Mutations in a minibinder against a bacterial ABM domain-containing protein

The target is a bacterial ABM domain-containing protein, or possibly one domain of it. The site lies mainly near the C-terminus of the sequence, where a helical stretch leads into a strand.

Target sequence: MILRGTTADFRGVELAFFRLKNDVSEAQLLAFSERVDNMFLANQEGLLARFLLRGNAGHYADVTFATTQTRAEEICQLWLSHVAAKAYLTLLDECSVDMSFWTRIG

Starting design, a helical minibinder of 94 residues: GRAARVRALERRLRDGRRRFGRAFLRRRAGRRYSPEIYARVARRAADIVVDEILPRVRRLLPDDDNAEGEYVWFVIQYQPVFLRELRRELRRAA

Backbone model:
């Protein structure tokens, strides 16, 4: 989890919905997610908050709040370059991923 | 090396194109579409990811890398591209 004192000022959001690969546990997802927070996302300026969510029927969401939508998109591109970020991605069922970017209007 | 790894990634992305289109359809649409429309859209989307997106972000690929994580990252780009191209194709068919 990332949570900064300026979170209320967010204008950009990334929503990523997914299922895990068959042999991957939620505990593994949490462990890898913590490494992503500590080694990659903590260093990203303009990332204001991040939450990992459990839904129904084995679905998950990774939700980020950034200063702008453009900044959320830039951070998403940088996932390609970081070892911890890519390791987290290997846990996901790649065909299940549904990612979108949003700008806050209210 | 890096060049060989990128070529393997390109092959894998093109080889998987039909699987991604079908998985997306099952999640999003109750409608049935012709196999020919899906094949064209899946091929076009894979070509865009490989020929347009990958070159733009190639500088972000580190020398020491997780090939599976890279693959998943590019597959994530495939879905919005597939959606866009599917909508274009369905508008032409209307």

All structures and outcomes here are computed from predictions of the binding interface, and none is measured.

At the start, the binder's third helix sets Trp73 against target Gln77, Trp79, Leu80 and Leu89, and Ile76 against target Val97 and Met99. Its first helix meets target Glu94, Cys95 and Asp98, while its second helix and the following loop lie near target Leu80 and Lys86. Every mutation is in the binder, and each variant is built on the running best and compared with it.

1. Phe24Ile with Gln79Arg is predicted to strengthen binding. Binder Gln79 rests against target Asp98, and arginine keeps that contact while adding a salt bridge. Binder position 24 has no consistent contact before or after, and binder Arg27 loses its hydrogen bond to the backbone of target Cys95. The charge pair may help, but the mutations are not tested separately. Both are carried forward.

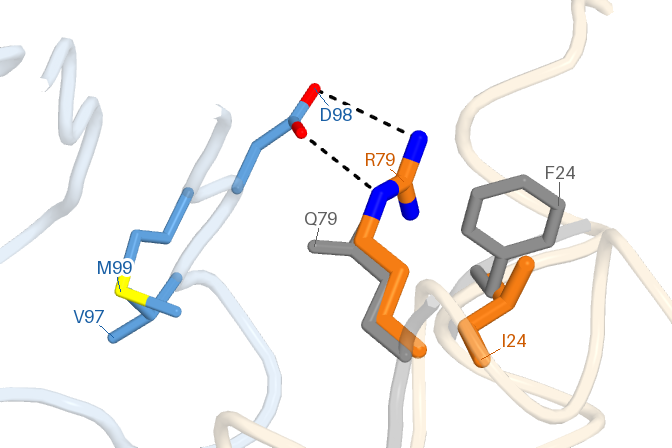
Gln79Arg and Phe24Ile with target Val97, Asp98 and Met99, showing old side chains in gray, new ones in orange and target residues in blue. The close-ups each come from a single predicted structure, whose polar contacts are dashed; the discussion ignores those that don't recur across predictions.

2. With Tyr71Phe and Ile76Ala, predicted binding is far weaker. The binder cannot be placed reliably, so only the old contacts offer clues. Binder Ile76 lies against target Val97 and Met99, and alanine is probably too short to cover this hydrophobic patch. Removing the hydroxyl of binder Tyr71, which touches target Glu94, may also matter. Neither mutation is kept.

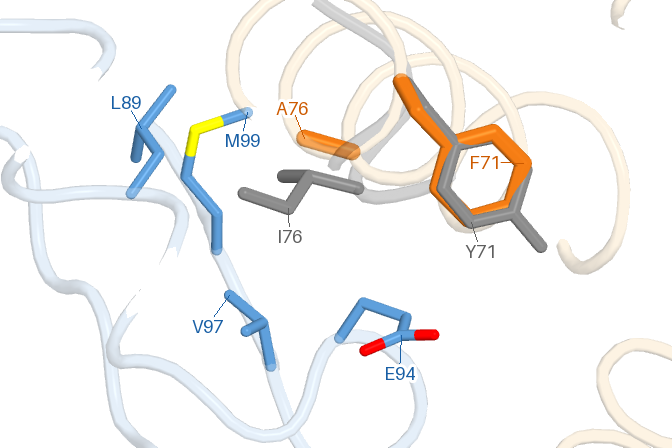
Ile76Ala and Tyr71Phe, overlaid on the earlier design's pose, with target Leu89, Glu94, Val97 and Met99.

3. Gly69Ala, Trp73Phe and Ile76Val are expected to reduce affinity sharply, and are discarded. No dependable binding arrangement emerges. Binder Trp73 hydrogen-bonds to the backbone of target Cys76 and nestles among target Gln77, Leu80 and Leu89. Phenylalanine is smaller and lacks the ring NH, a plausible cause. However, the variant also adds a methyl near target Lys86, Leu89 and Thr90 and removes one beside target Val97 and Met99.

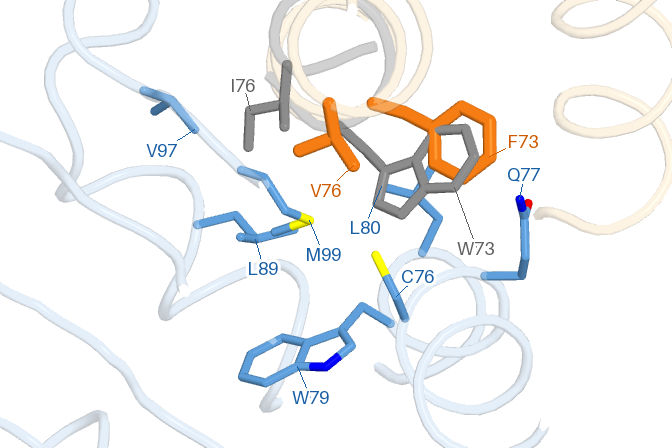
Trp73Phe and Ile76Val with target Cys76, Gln77, Leu80, Leu89, Val97 and Met99.

4. The variant carrying Glu70Trp and Val75Asn is predicted to bind much more weakly. Binder Glu70 forms a salt bridge with target Lys86 and touches target Leu80, whereas tryptophan merely leans on the lysine. Binder Asn75 still meets target Glu94, though asparagine is polar and a poor helix former. Either change could be costly, and the running best stands.

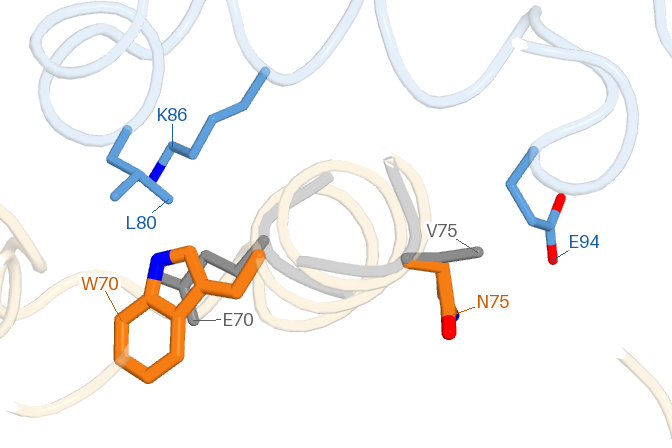
Glu70Trp and Val75Asn with target Leu80, Lys86 and Glu94.

5. Phe20Leu, Arg59His and Pro80Arg give stronger predicted binding. Where proline makes no lasting contact, binder Arg80 hydrogen-bonds to the backbone of target Met99 and lies along target Met99 and Phe101. Removing proline may also steady the helix. Binder Leu20 only grazes target Cys95, and binder position 59 stays off the interface. Elsewhere, binder Ile24 and Arg27 gain contact with target Cys95, and that arginine pairs with target Asp93, while binder Arg19 and Glu68 lose their salt bridges. Pro80Arg is the likeliest contributor, though it is not isolated. This variant becomes the running best.

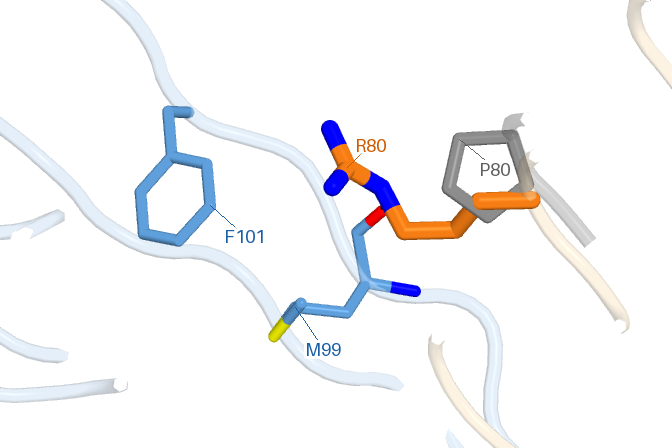
Pro80Arg with target Met99 and Phe101.

6. Together, Arg27Thr and Leu61Trp are predicted to weaken binding. The short threonine gives up the salt bridge to target Asp93 and scarcely reaches target Cys95 and Ser96. Tryptophan, despite its size, loses the hold that binder Leu61 has on target Leu80. Either loss could explain the result, and both mutations are dropped.

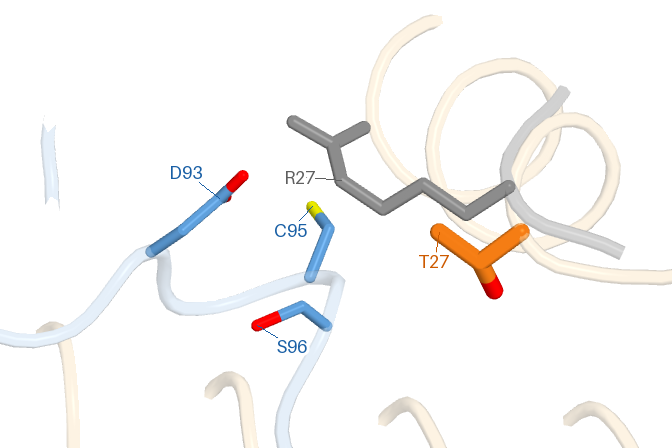
Arg27Thr with target Asp93, Cys95 and Ser96.

7. Arg27Gln and Asn66Asp leave predicted binding about the same. Binder Gln27 hydrogen-bonds to target Asp93 and the backbone of target Ser96, and stays against target Cys95 and Ser96. This suggests that neutral hydrogen bonding can stand in for the salt bridge. Binder positions 65 and 66 stop packing against target Lys86. The running best is retained.

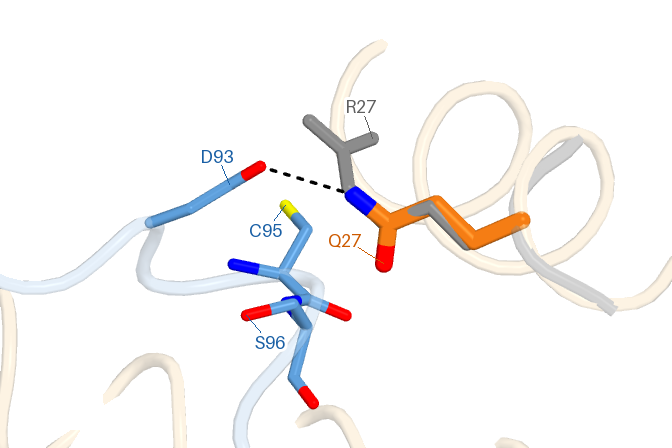
Arg27Gln with target Asp93, Cys95 and Ser96.

8. With Gly16Asn and Val72Ala, expected affinity is essentially unchanged. Binder position 16 has no regular target partner either way, and alanine reaches target Leu89 and Glu94 as valine does, so a smaller side chain seems sufficient. Binder Arg79 gains a hydrogen bond to the backbone of target Val97, while binder Glu68 leaves target Thr90 and the like-charged Glu94. Neither mutation is adopted.

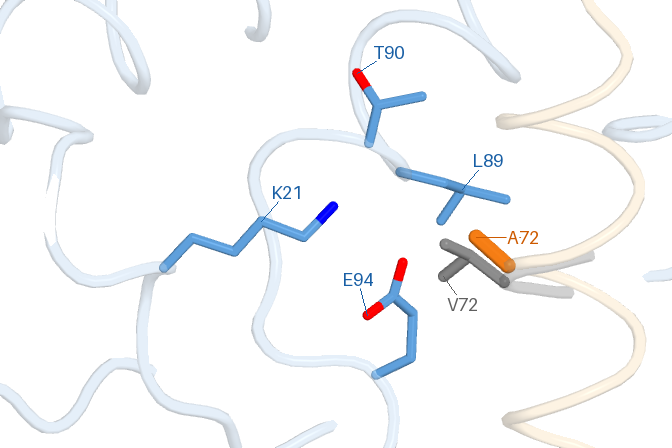
Val72Ala with target Lys21, Leu89, Thr90 and Glu94.

9. The Arg44Glu and Asn66Asp variant is predicted to bind about as tightly as the running best, which stays in place. The charge reversal at binder position 44 falls outside the interface. Binder Asp66 could in principle pair with target Lys86, but only brushes it and target Val83, and binder Asp65 loses its own salt bridge to that lysine. Extra negative charge in this loop brings no evident benefit.

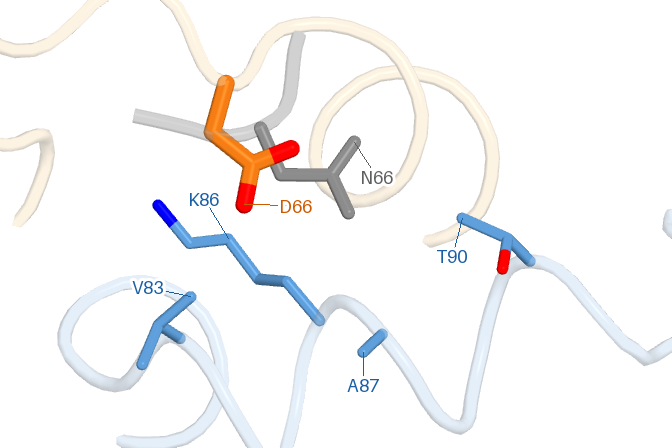
Asn66Asp with target Val83, Lys86, Ala87 and Thr90.

10. Phe74Tyr and Arg80Val are predicted to weaken binding greatly. Valine still touches target Phe101 but loses target Met99, and its side chain cannot donate a hydrogen bond to the backbone there. Binder Tyr74 loses the contact with target Leu80, perhaps because a hydroxyl suits that hydrophobic surface poorly. Both mutations may contribute, and neither is kept.

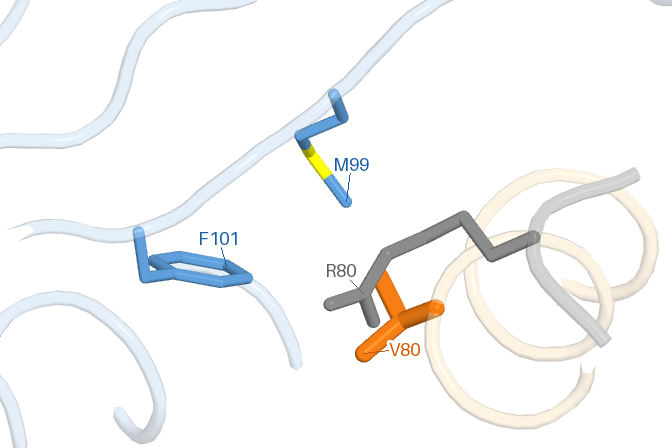
Arg80Val with target Met99 and Phe101.

11. Pro62Gly with Val72Ala makes little difference to predicted binding. Binder position 62 is marginal to the interface as either residue, and binder Ala72 again meets target Leu89 and Glu94. The salt bridge to target Lys86 passes from binder Asp65 to Asp64, suggesting that the loop has more than one way to meet this charge. The running best is unchanged.

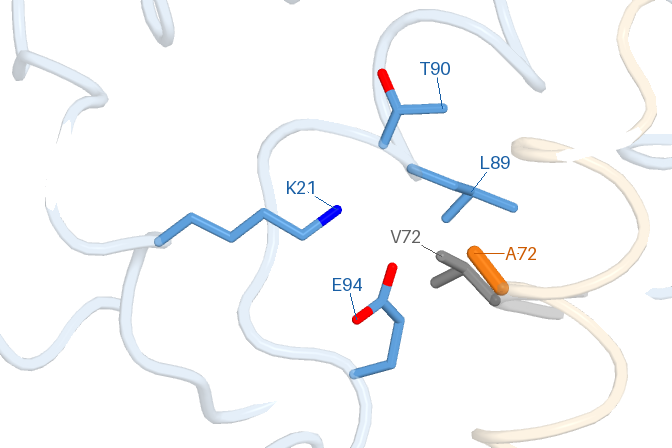
Val72Ala alongside target Lys21, Leu89, Thr90 and Glu94.

12. For Leu20Tyr, Phe74Tyr and Gln77Val, predicted binding is much weaker, and the set is rejected. Binder Tyr20 settles against target Cys95, while binder Ile24 and Arg27 lose that residue and the salt bridge to target Asp93 disappears. The tyrosine may displace its neighbors. Binder Val77 loses a faint contact with target Met99. Binder Tyr74 does touch target Leu80 here, so losing that contact cannot explain both Phe74Tyr variants.

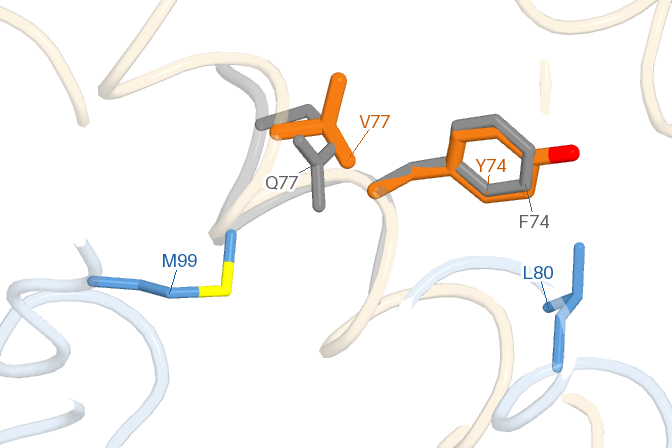
Phe74Tyr and Gln77Val with target Leu80 and Met99.

13. Ile76Val and Arg79Lys are expected to leave affinity roughly level, and are not carried forward. Valine still covers target Val97 and Met99. Lysine preserves the salt bridge to target Asp98 and hydrogen-bonds to the backbone of target Cys95 and Val97. The tolerance of Ile76Val here points toward Trp73Phe or Gly69Ala as the trouble in variant 3.

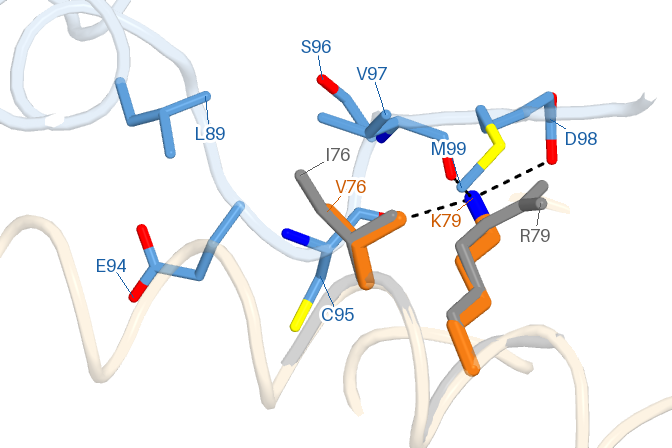
Arg79Lys and Ile76Val with target Cys95, Val97, Asp98 and Met99.

14. Combining Leu60Met, Leu61Phe and Asp65Asn gives weaker predicted binding. Binder Met60 keeps target Gln77 and Leu78, and binder Phe61 keeps target Leu80. The neutral asparagine loses the salt bridge to target Lys86, but binder Asp64 takes it over. Binder Ile24 also parts from target Cys95. These contacts do not clearly explain the decline, and the running best stands.

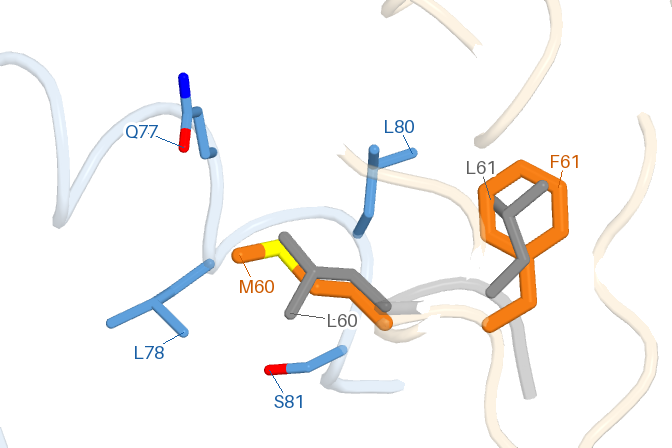
Leu60Met and Leu61Phe with target Gln77, Leu78, Leu80 and Ser81.

15. Arg27Lys, Ile76Met and Arg80Ile are expected to reduce affinity. Although still positive, binder Lys27 loses target Asp93 and Cys95. Binder Ile80 only skims target Met99, giving up the backbone hydrogen bond and target Phe101. Binder Met76 retains target Val97 and Met99, so the arginine replacements look the likelier causes. None of the mutations is kept.

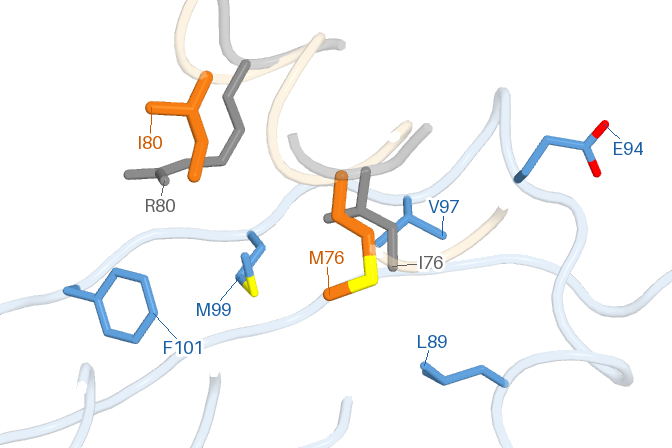
Ile76Met and Arg80Ile with target Val97, Met99 and Phe101.

16. The variant with Tyr71Phe, Ile76Glu and Gln77Asn is predicted to bind far more weakly, and is set aside. Its position on the target is uncertain. In the running best, binder Tyr71 and Gln77 make only glancing contacts, so suspicion falls on placing a charged glutamate against target Val97 and Met99. Tyr71Phe also appears in variant 2, however, and cannot be cleared.

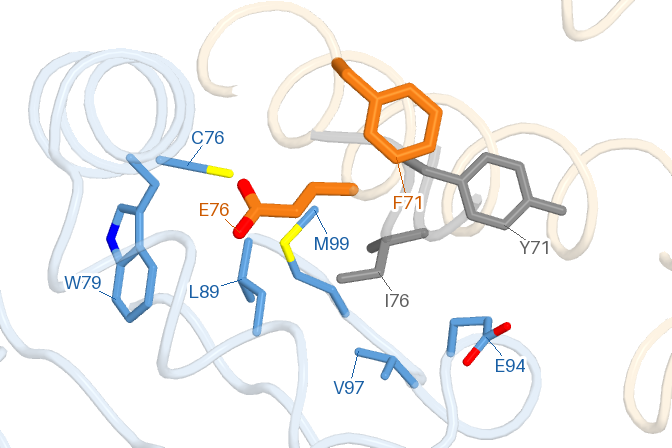
Ile76Glu and Tyr71Phe, overlaid on the earlier design's pose, with target Leu89, Glu94, Val97 and Met99.

17. After Asp65Met and Arg79Val, predicted binding is much the same. The salt bridges from these positions to target Lys86 and Asp98 vanish, and valine touches only target Cys95. Binder Arg28 gains hydrogen bonds to the backbone of target Cys95 and Val97, which may compensate. Neither charge pair appears indispensable, but the variant does not replace the running best.

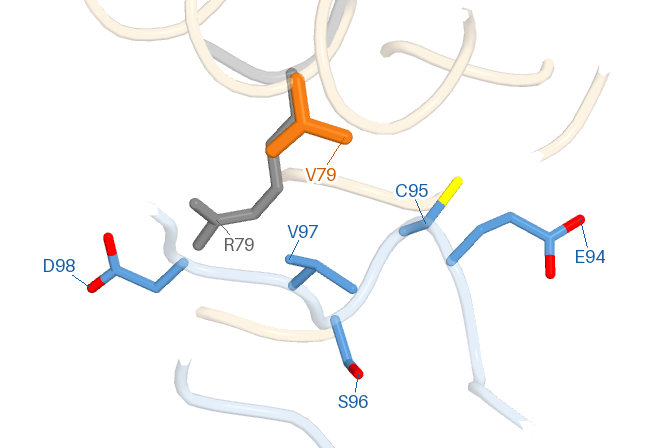
Arg79Val with target Glu94, Cys95, Ser96, Val97 and Asp98.

The best design overall is variant 5, which carries Phe20Leu, Phe24Ile, Arg59His, Gln79Arg and Pro80Arg. It is predicted to bind far more tightly than the starting design, and its interface is modelled with confidence.

Final sequence: GRAARVRALERRLRDGRRRLGRAILRRRAGRRYSPEIYARVARRAADIVVDEILPRVRHLLPDDDNAEGEYVWFVIQYRRVFLRELRRELRRAA

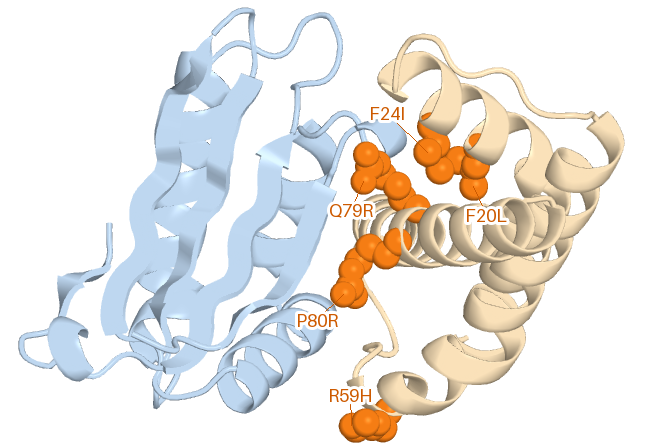
The whole final complex, with the target in pale blue, the binder in pale orange and side chains that differ from the start as orange spheres.

The predictions favor a helix that covers the target's hydrophobic surface and hydrogen-bonds to its backbone, although each position's role is inferred from grouped mutations. The core appears to be binder Trp73 at target Cys76, Leu80 and Leu89, binder Phe74 and Leu61 on target Leu80, and isoleucine or valine at binder position 76 on target Val97 and Met99. Arginine at binder position 80 extends the interface to the target's Met99 backbone and Phe101.

Around that core, the predictions favor arginine or glutamine at binder position 27 to reach target Asp93, and glutamate at binder position 70 facing target Lys86. There is more freedom at binder position 72, which accepts valine or alanine, at binder position 79, which accepts arginine, lysine or valine, and at binder loop positions 62 and 66. The binder changes to avoid, judging by the variants with weaker predicted binding, are alanine or glutamate at 76, a smaller ring at 73, tyrosine at 74, branched hydrophobic residues at 80, threonine or lysine at 27, and aromatic residues at 61 or 70.